# Single mutations in a minibinder against a viral tail protein

The most distinctive feature of this site is a phenylalanine exposed on a strand of the target, a flat, greasy ring that a binder must cover. The target is a tail protein from a viral metagenome, and the binder is a 63-residue minibinder built from two helices and three short strands. Every structure here is a computed model, and every outcome is a modelled shift in binding that nobody has measured at the bench.

Target sequence: MGKINVAHPDLVGGAVTALHSHAGGGGGLVSYYAESPGDDSSNSTSWQTKLSLLVEEAGDYLVQWTYELRGSSTTYHRRSRVVHASFGETELANAQMEPRDNAPVEWMACSGFRKVALAVNDTIRIDYCSENATGTAYIRYAAICIIKL

Starting binder sequence: SKEEILKISMDFFEKRFKRREEYYKKKGFEYKFNITLEELEKEILKLINGELESPIITGEPVN

Predicted starting complex, target first:
């Protein structure tokens, strides 16, 4: 064995390196992990990829994610989503975050988990964008952990 | 084992919940998630045992 599963960075939008771990050995747990903890930003209204995790073994998985999202705008939403990409895309989660009245530019946490059937070469992806190009969306501390059931 | 899966899952969320709470505490905010770690553990166990529904987890600073 000796192979460490490594999620490759997404080159669109300046994605950051992720690290996989695979529990092996005769009946060990299969899991994959990726993270992109650094700050990234975009004023694009089209989805930008923060983190992408490659699935290397088919099965039913507990898919888990976390990230923090904020924006520069006191008016426009910042948006995020978690996607299961296979032949097509299925949104596992979608969030549109409006600025808070008392802390309009502060970081807000987004986390979740779902049971998802995954195939080899599927990806789990965290995307973000801004509602309007005059505002900037910021994302940090993105992480995905999937565990085969 | 289901126990191993649950442990890995809880370690993932607990570390991150604590980090967020500490960050905002330093900024003068109390930070609240819409779910406790105990409730989260129960929800994850439900999914491991075959249930399809999962909660949406959010957090926000409070004054």
């Amino acid at each position: 064995m000796g192979k460490i599963n490594v999620a490759h960075p997404d080159l669109v939008g300046g994605a950051v390196t992720a690290l996989h771990s695979h529990a092996g050995g005769g009946g060990g747990l299969v899991s994959y992990y990726a993270e992109s903890p650094g700050d990234d930003s975009s004023n694009s209204t089209s989805w930008q990829t923060k983190l992408s995790l490659l699935v290397e073994e088919a099965g039913d998985y507990l898919v888990q994610w976390t990230y923090e999202l904020r924006g520069s705008s006191t008016t426009y939403h910042r948006r995020s989503r978690v996607v299961h990409a296979s032949f097509g895309e299925t949104e596992l989660a979608n969030a549109q975050m409006e600025p808070r009245d008392n802390a309009p530019v502060e970081w807000m946490a987004c986390s979740g988990f779902r049971k998802v059937a995954l195939a080899v070469n599927d990806t789990i992806r965290i995307d973000y964008c801004s509602e309007n190009a005059t505002g900037t969306a910021y994302i940090r501390y993105a992480a995905i952990c999937i565990i085969k059931l | 084992s289901k126990e191993e899966i649950l442990k890995i899952s809880m370690d993932f969320f607990e570390k991150r919940f604590k980090r967020r709470e500490e960050y905002y505490k330093k900024k003068g905010f109390e930070y609240k998630f819409n779910i406790t770690l105990e409730e989260l553990e129960k929800e994850i166990l439900k999914l491991i045992n075959g249930e399809l529904e999962s909660p949406i987890i959010t957090g926000e600073p409070v004054n």

That phenylalanine is the target's Phe113. In the starting model, the binder surrounds it with Phe13 from helix 1, Leu40, Ile44 and Leu47 from helix 2, and Ser54, Pro55 and Ile57 from strand 2. Farther along helix 1, Ile5 and Ile8 cover the target's Leu29 and Ile147, while Phe12 sits among Tyr33, Trp65 and Ile144. Charged pairs lie around the greasy center: binder Arg16 with target Glu35, Arg20 with Glu68, and Lys27 with Glu106.

Each mutation below was made on the working design, meaning the best one so far.

## I57E

Ile57, in strand 2 of the binder, paired backbone to backbone with the target's Ser111 and packed against Ser111 and Phe113. I57E put a negative charge there. The design ranked level with the start, which remained the working design. Glu57 only grazed Asn94, Ser111 and Gly112, and the whole pose shifted. Tyr23 gained a hydrogen bond to Glu106, while Tyr31 and Ser54 lost theirs to the target's backbone. The contacts do not explain why these losses cost so little.

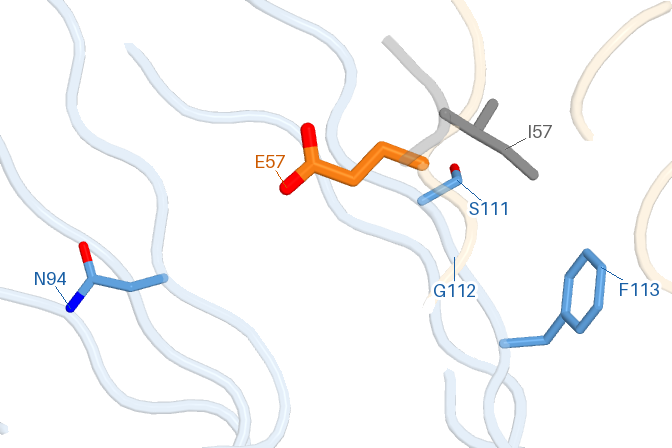
Close-up of I57E, with the old side chain in gray, the new one in orange, and target residues Asn94, Ser111, Gly112 and Phe113 in blue. Throughout, dashed lines are the polar contacts of just the one model drawn; only those that persist from model to model count as bonds in the text.

## R20Q

Arg20, on helix 1, lay along the target's Glu68 and formed a salt bridge with it. R20Q kept a long polar side chain but removed the charge. The mutation is predicted to be harmless, no more, and the working design stayed as it was. Gln20 still packed on Glu68 and its side chain hydrogen-bonded to the backbone of Trp107, although Lys27 lost its salt bridge with Glu106. The new hydrogen bond may have offset the lost charge pairing.

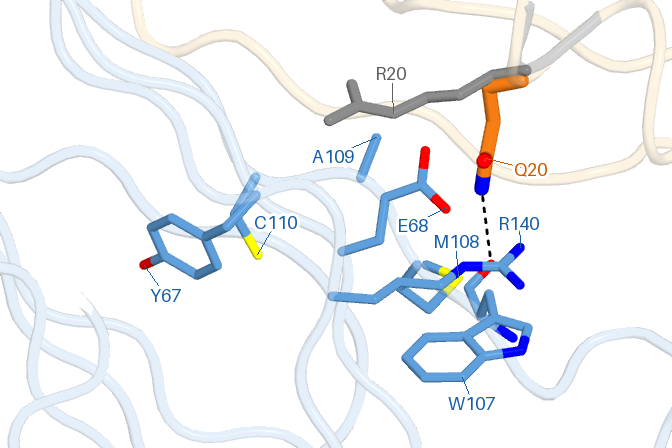
Close-up of R20Q near target residues Glu68, Trp107, Met108 and Ala109.

## F13K

Phe13, on helix 1, packed against the target's Gln64, Ser111, Gly112 and Phe113. F13K exchanged its ring for a flexible, positively charged chain. This design is predicted to bind worse, so it was set aside. Lys13 still touched Phe113 and its side chain hydrogen-bonded to the backbone of Gly112, but the pose moved, and Arg16 lost its salt bridge with Glu35. A charged chain is probably a poor substitute for an aromatic ring beside Phe113.

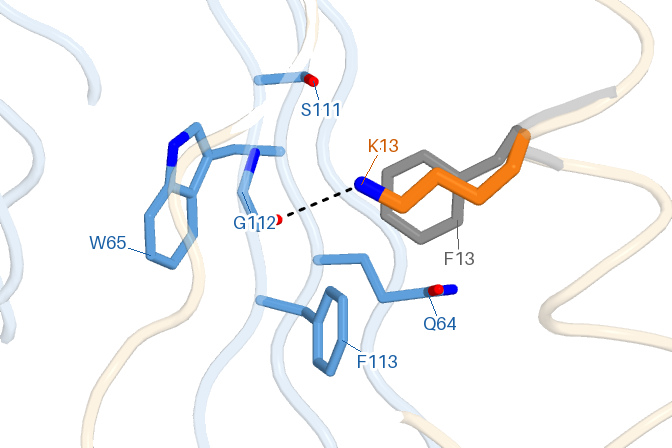
Close-up of F13K near target residues Gln64, Trp65, Ser111, Gly112 and Phe113.

## E4M

Glu4, near the start of helix 1, made only slight contact with the target's Leu29. E4M offered that leucine a hydrophobic partner. In silico the design neither outperformed nor underperformed the working design, which was kept. Met4 did settle against Leu29, while Lys27 lost its salt bridge with Glu106. One plausible reading is that a small hydrophobic gain was balanced by the lost charge pair.

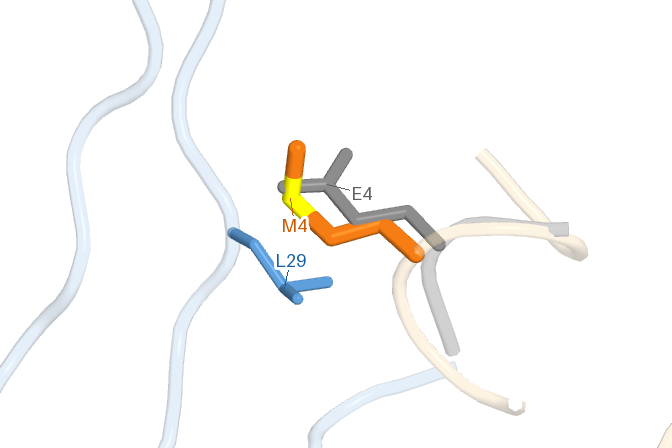
Close-up of E4M near target residue Leu29.

## S54E

Ser54, in strand 2, packed on Phe113, and its side chain hydrogen-bonded to that residue's backbone. S54E replaced it with a longer, negatively charged residue. The design is predicted to bind better, and it became the working design. Yet Glu54 held no steady contact with the target. Tyr23 gained a hydrogen bond to Glu106 and Phe29 packed on Ala103, while Pro55 came away from Phe113 and Ile57 lost its pairing with Ser111. The contacts do not account for the gain; attraction between Glu54 and the nearby positive Arg114 is a possibility.

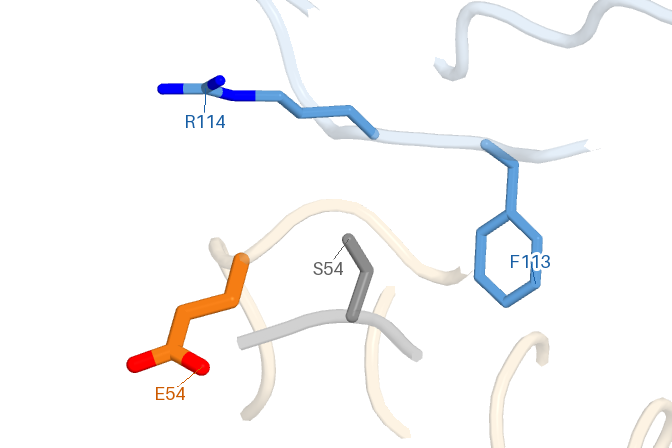
Close-up of S54E near target residues Phe113 and Arg114.

## I44T

With S54E carried forward, attention moves to helix 2, where Ile44 packed on the target's Phe113. I44T made this side chain smaller and more polar. The design ranked far lower than the working design and was dropped. Thr44 only brushed Leu62 and Phe113, and Ile56 lost both its backbone pairing and its packing with Phe113. Glu54 now formed a salt bridge with Arg114, but the prediction was poor all the same. The likeliest cause is lost hydrophobic cover over Phe113.

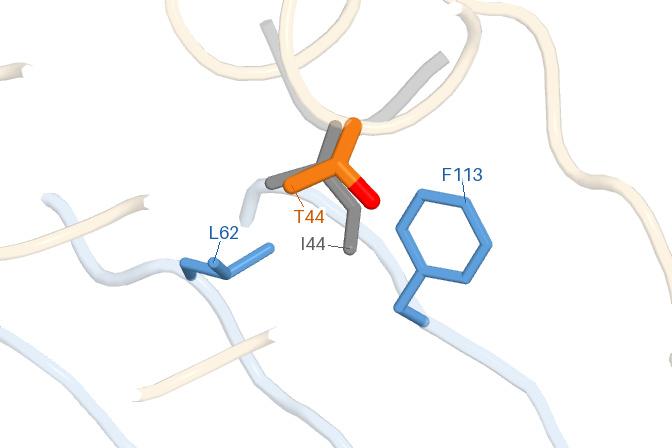
Close-up of I44T near target residues Leu62 and Phe113.

## I57E, a second time

The same mutation was now made beside Glu54. In this pose Ile57 had only light contact with the target's Ser111 and Gly112. Once more I57E made no real difference to the predicted ranking, and the working design stood. Glu57 packed on Ala93, Phe33 packed on Ala109, and Thr58 hydrogen-bonded to Ser111, while Asn63 lost its hydrogen bond to Arg100. With so little contact to lose, the isoleucine side chain may simply matter little here.

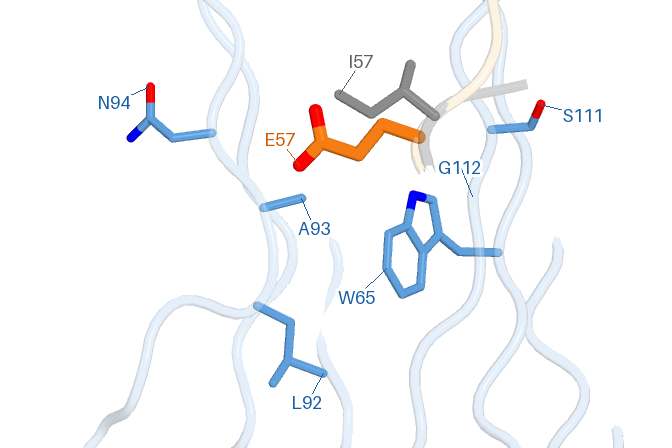
Close-up of I57E on the S54E design, near target residues Trp65, Ala93, Asn94, Ser111 and Gly112.

## R19Q

Arg19, on helix 1, packed against the target's Tyr141. R19Q shortened the side chain and removed its charge. The result is a predicted tie, and the working design was unchanged. Gln19 kept only a light touch on Tyr141, while Ile57 came to pack on Trp65. In this pose Arg19 had no salt bridge to give up, which may be why its charge was dispensable.

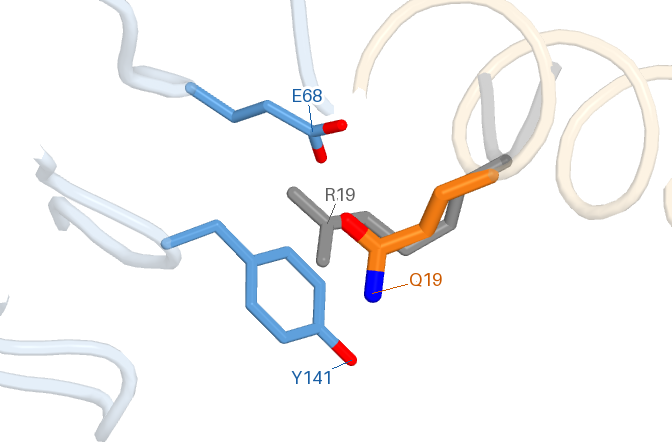
Close-up of R19Q near target residues Glu68 and Tyr141.

## F29K

Phe29, in a loop of the binder, packed on the target's Ala103 and Glu106. F29K swapped the ring for a positive charge. The mutation is predicted to be harmless, and the working design held its place. Lys29 made no lasting contact, and the pose shifted: Val62 packed on Met97, but Tyr24 lost its hydrogen bond to the backbone of Trp107. The Phe29 packing seems to have contributed little to predicted affinity.

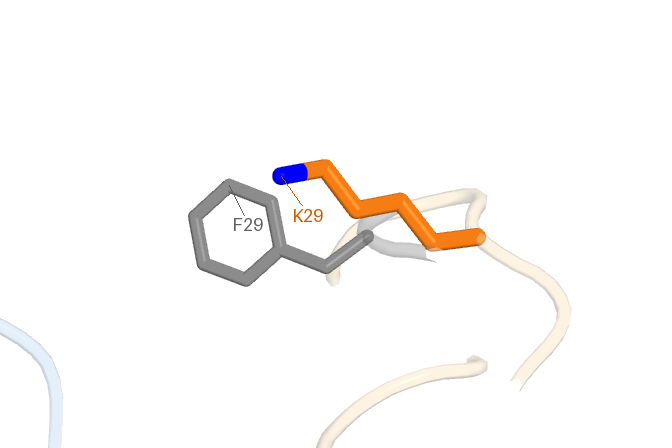
Close-up of F29K, with the old binder laid onto the new pose and no target residue close enough to be drawn.

## F13L

Back on helix 1, Phe13 now packed on the target's Gln64 and Phe113. F13L kept the position hydrophobic but took away the aromatic ring. The design underperforms the working design in silico and was not kept. Leu13 stayed against Gln64 but lost Phe113, even as Ile57 packed on Trp65 and Thr58 hydrogen-bonded to Ser111. Since leucine and lysine both ranked lower here, the large aromatic ring itself is probably what Phe113 favors.

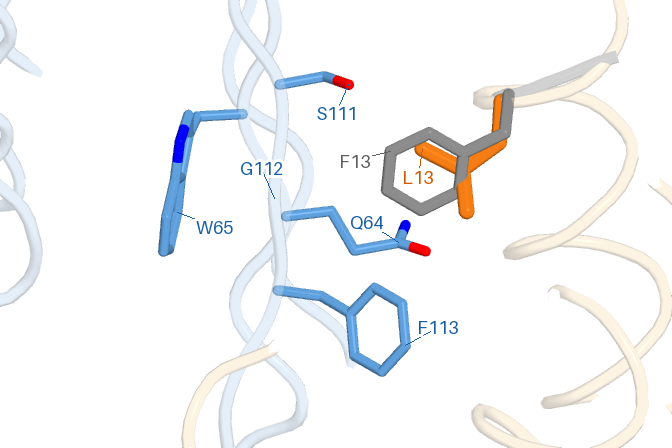
Close-up of F13L near target residues Gln64, Trp65, Ser111, Gly112 and Phe113.

## I8L

Ile8, one turn or so before Phe12 on helix 1, packed on the target's Leu29 and Ile147. I8L rearranged the same amount of hydrocarbon. Predicted binding was essentially unchanged, so the working design remained. Leu8 packed on the same two residues, while Phe29 left Ala103 and Glu106, and Tyr24 packed on Glu106. One greasy side chain appears to serve this greasy patch about as well as the other.

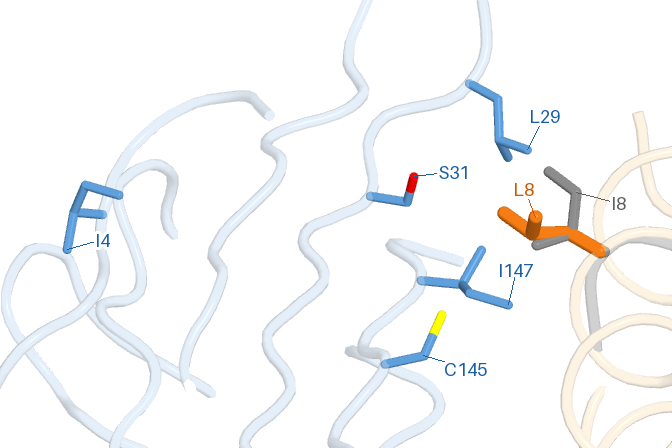
Close-up of I8L near target residues Leu29, Ser31, Cys145 and Ile147.

## P61L

Pro61, in strand 3, packed on the target's Met108. P61L introduced a more flexible hydrophobic side chain. The design ranked neither higher nor lower in any meaningful way, and the working design was retained. Leu61 lost hold of Met108, and Asn63 lost its hydrogen bond to Arg100. In exchange, Glu43 packed on Phe113, Leu47 on Leu149 and Ile57 on Trp65. These scattered gains may have covered the loss.

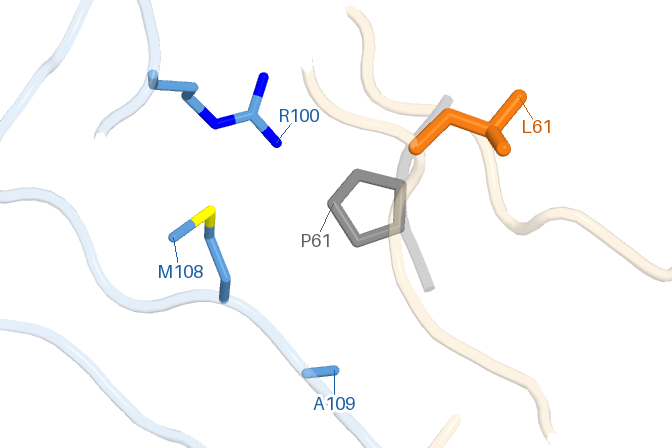
Close-up of P61L near target residues Arg100, Met108 and Ala109.

## P61K

At the same position, again starting from Pro61 on Met108, P61K brought in a positive charge. This too came out even with the working design, which did not change. Lys61 made no steady contact. Glu60 formed a salt bridge with Arg100, and Tyr24 hydrogen-bonded to Arg100, as Asn63 had done before. As neither leucine nor lysine moved the prediction, the proline's contact with Met108 probably carries little weight.

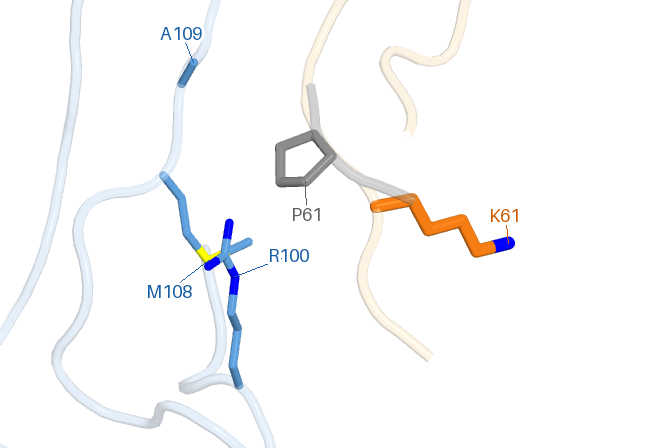
Close-up of P61K near target residues Arg100, Met108 and Ala109.

## K7A

Lys7, on helix 1, had no steady contact with the target. K7A trimmed it to a methyl group. Predicted affinity held level, and the working design stayed. Ala7 was equally free of the target; elsewhere, Thr58 gained a hydrogen bond to the backbone of Ser111 and Asn63 lost the one to Arg100. A side chain that touches nothing probably has little to lose.

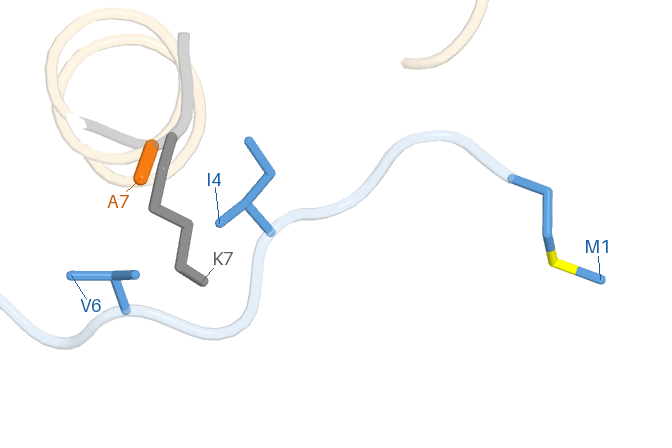
Close-up of K7A near target residues Met1, Ile4 and Val6.

## I8V

Ile8 still packed on the target's Leu29 and Ile147 when I8V made it slightly smaller. The change is predicted to be harmless, without being an improvement, and the working design was kept. Val8 held both contacts, and only the hydrogen bond from Asn63 to Arg100 disappeared. Together with I8L, this suggests that hydrophobic character matters more here than exact shape.

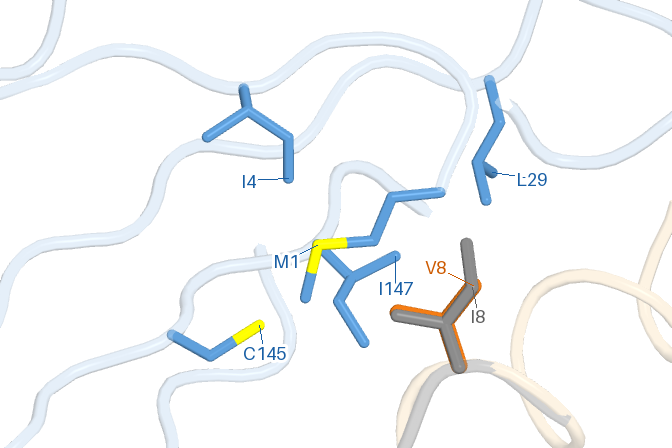
Close-up of I8V near target residues Leu29, Cys145 and Ile147.

## P55F

Pro55, in strand 2, packed on the target's Arg114 in the working design. P55F placed a large aromatic ring next to Glu54. The design outperforms its predecessor in silico and became the working design, now carrying S54E and P55F. Phe55 packed on Phe113 and paired with it backbone to backbone. Glu53 paired with the backbone of Lys115, and Glu54 formed a salt bridge with Arg114. Ile8 left Leu29, and Lys27 lost its salt bridge with Glu106. Aromatic packing on Phe113 is the likely benefit.

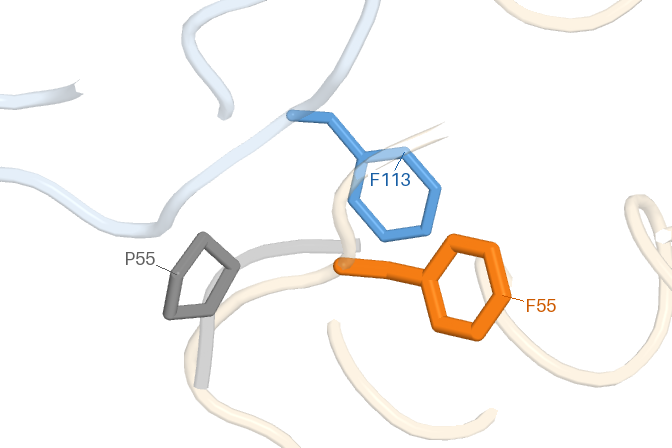
Close-up of P55F near target residue Phe113, with the old binder laid onto the new pose.

## E53D

Glu53, in the loop leading into strand 2, paired through its backbone with the target's Lys115 and also packed on it. E53D kept the charge on a shorter side chain. The two designs are predicted to bind about equally well, and the working design was left alone. Asp53 kept the backbone pairing but not the packing, and Tyr23 lost its packing on Trp107. The preserved charge and pairing may explain the tolerance.

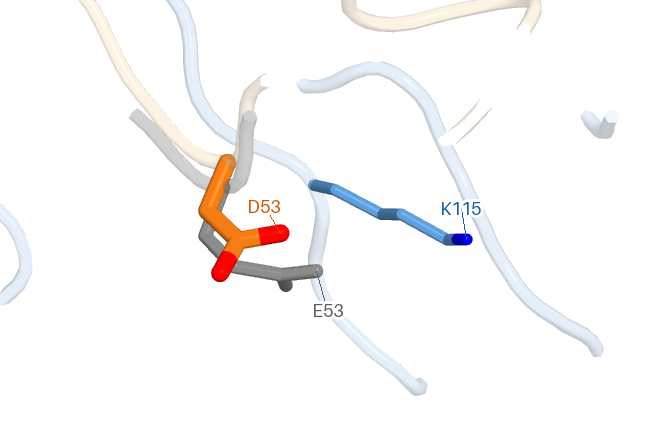
Close-up of E53D near target residue Lys115.

## R20M

Arg20 now packed on the target's Glu68 and Ala109, formed a salt bridge with Glu68, and hydrogen-bonded through its side chain to the backbone of Trp107. R20M gave up the charge for a flexible hydrophobic chain. The design is predicted to bind better and became the working design. Met20 stayed packed on Glu68 and Ala109, Arg19 took over the salt bridge with Glu68, and Tyr31 regained its hydrogen bond to the backbone of Ala109. Plausibly, methionine suits Ala109 while Arg19 still answers the acid's charge.

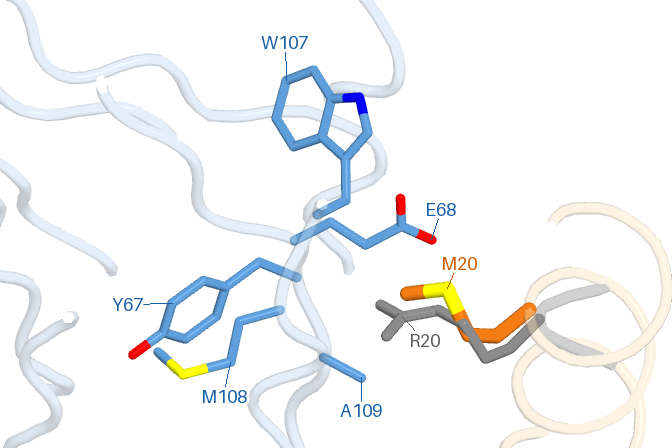
Close-up of R20M near target residues Glu68, Trp107, Met108 and Ala109.

## The final design: S54E, P55F and R20M

The best design of the run carries these three mutations, and it is predicted to bind far better than the starting binder.

Final binder sequence: SKEEILKISMDFFEKRFKRMEEYYKKKGFEYKFNITLEELEKEILKLINGELEEFIITGEPVN

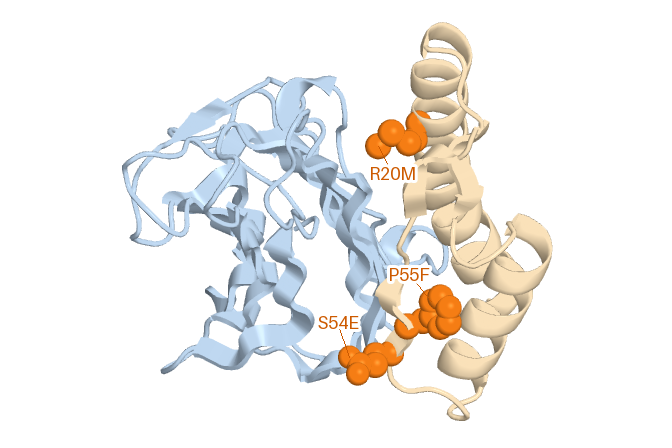
The whole final complex, with the target in pale blue, the binder in pale orange, and the side chains that differ from the start as orange spheres.

## What this target wants from a binder

The predictions favor, above all, a hydrophobic cover over the target's Phe113. Binder position 13 should keep its phenylalanine, since both lysine and leucine ranked lower. Position 44 needs a greasy side chain such as isoleucine; the smaller, more polar threonine was predicted to be strongly harmful. Position 55 favors phenylalanine over proline, at least with Glu54 beside it.

Near Arg114, a negative charge at position 54 is favored, though the reason is less certain: the gain was predicted before any salt bridge appeared, and that salt bridge did not rescue I44T. At position 20, methionine ranked higher than arginine in the later design, while glutamine only matched arginine in the starting one. Keeping Arg19 beside Met20 seems prudent, because it now pairs with Glu68; R19Q was harmless only before that pairing formed.

Position 8 should stay hydrophobic, with isoleucine, leucine and valine all serving equally well. Positions 4, 7, 29, 53, 57 and 61 tolerated the changes tried, so they offer room for other needs. Phe12 and Arg16 make extensive or polar contacts in the final model but were never varied, so their importance remains an inference. What to avoid is clearer: polar or undersized side chains where the binder covers Phe113, and judging a mutation by its new contacts alone.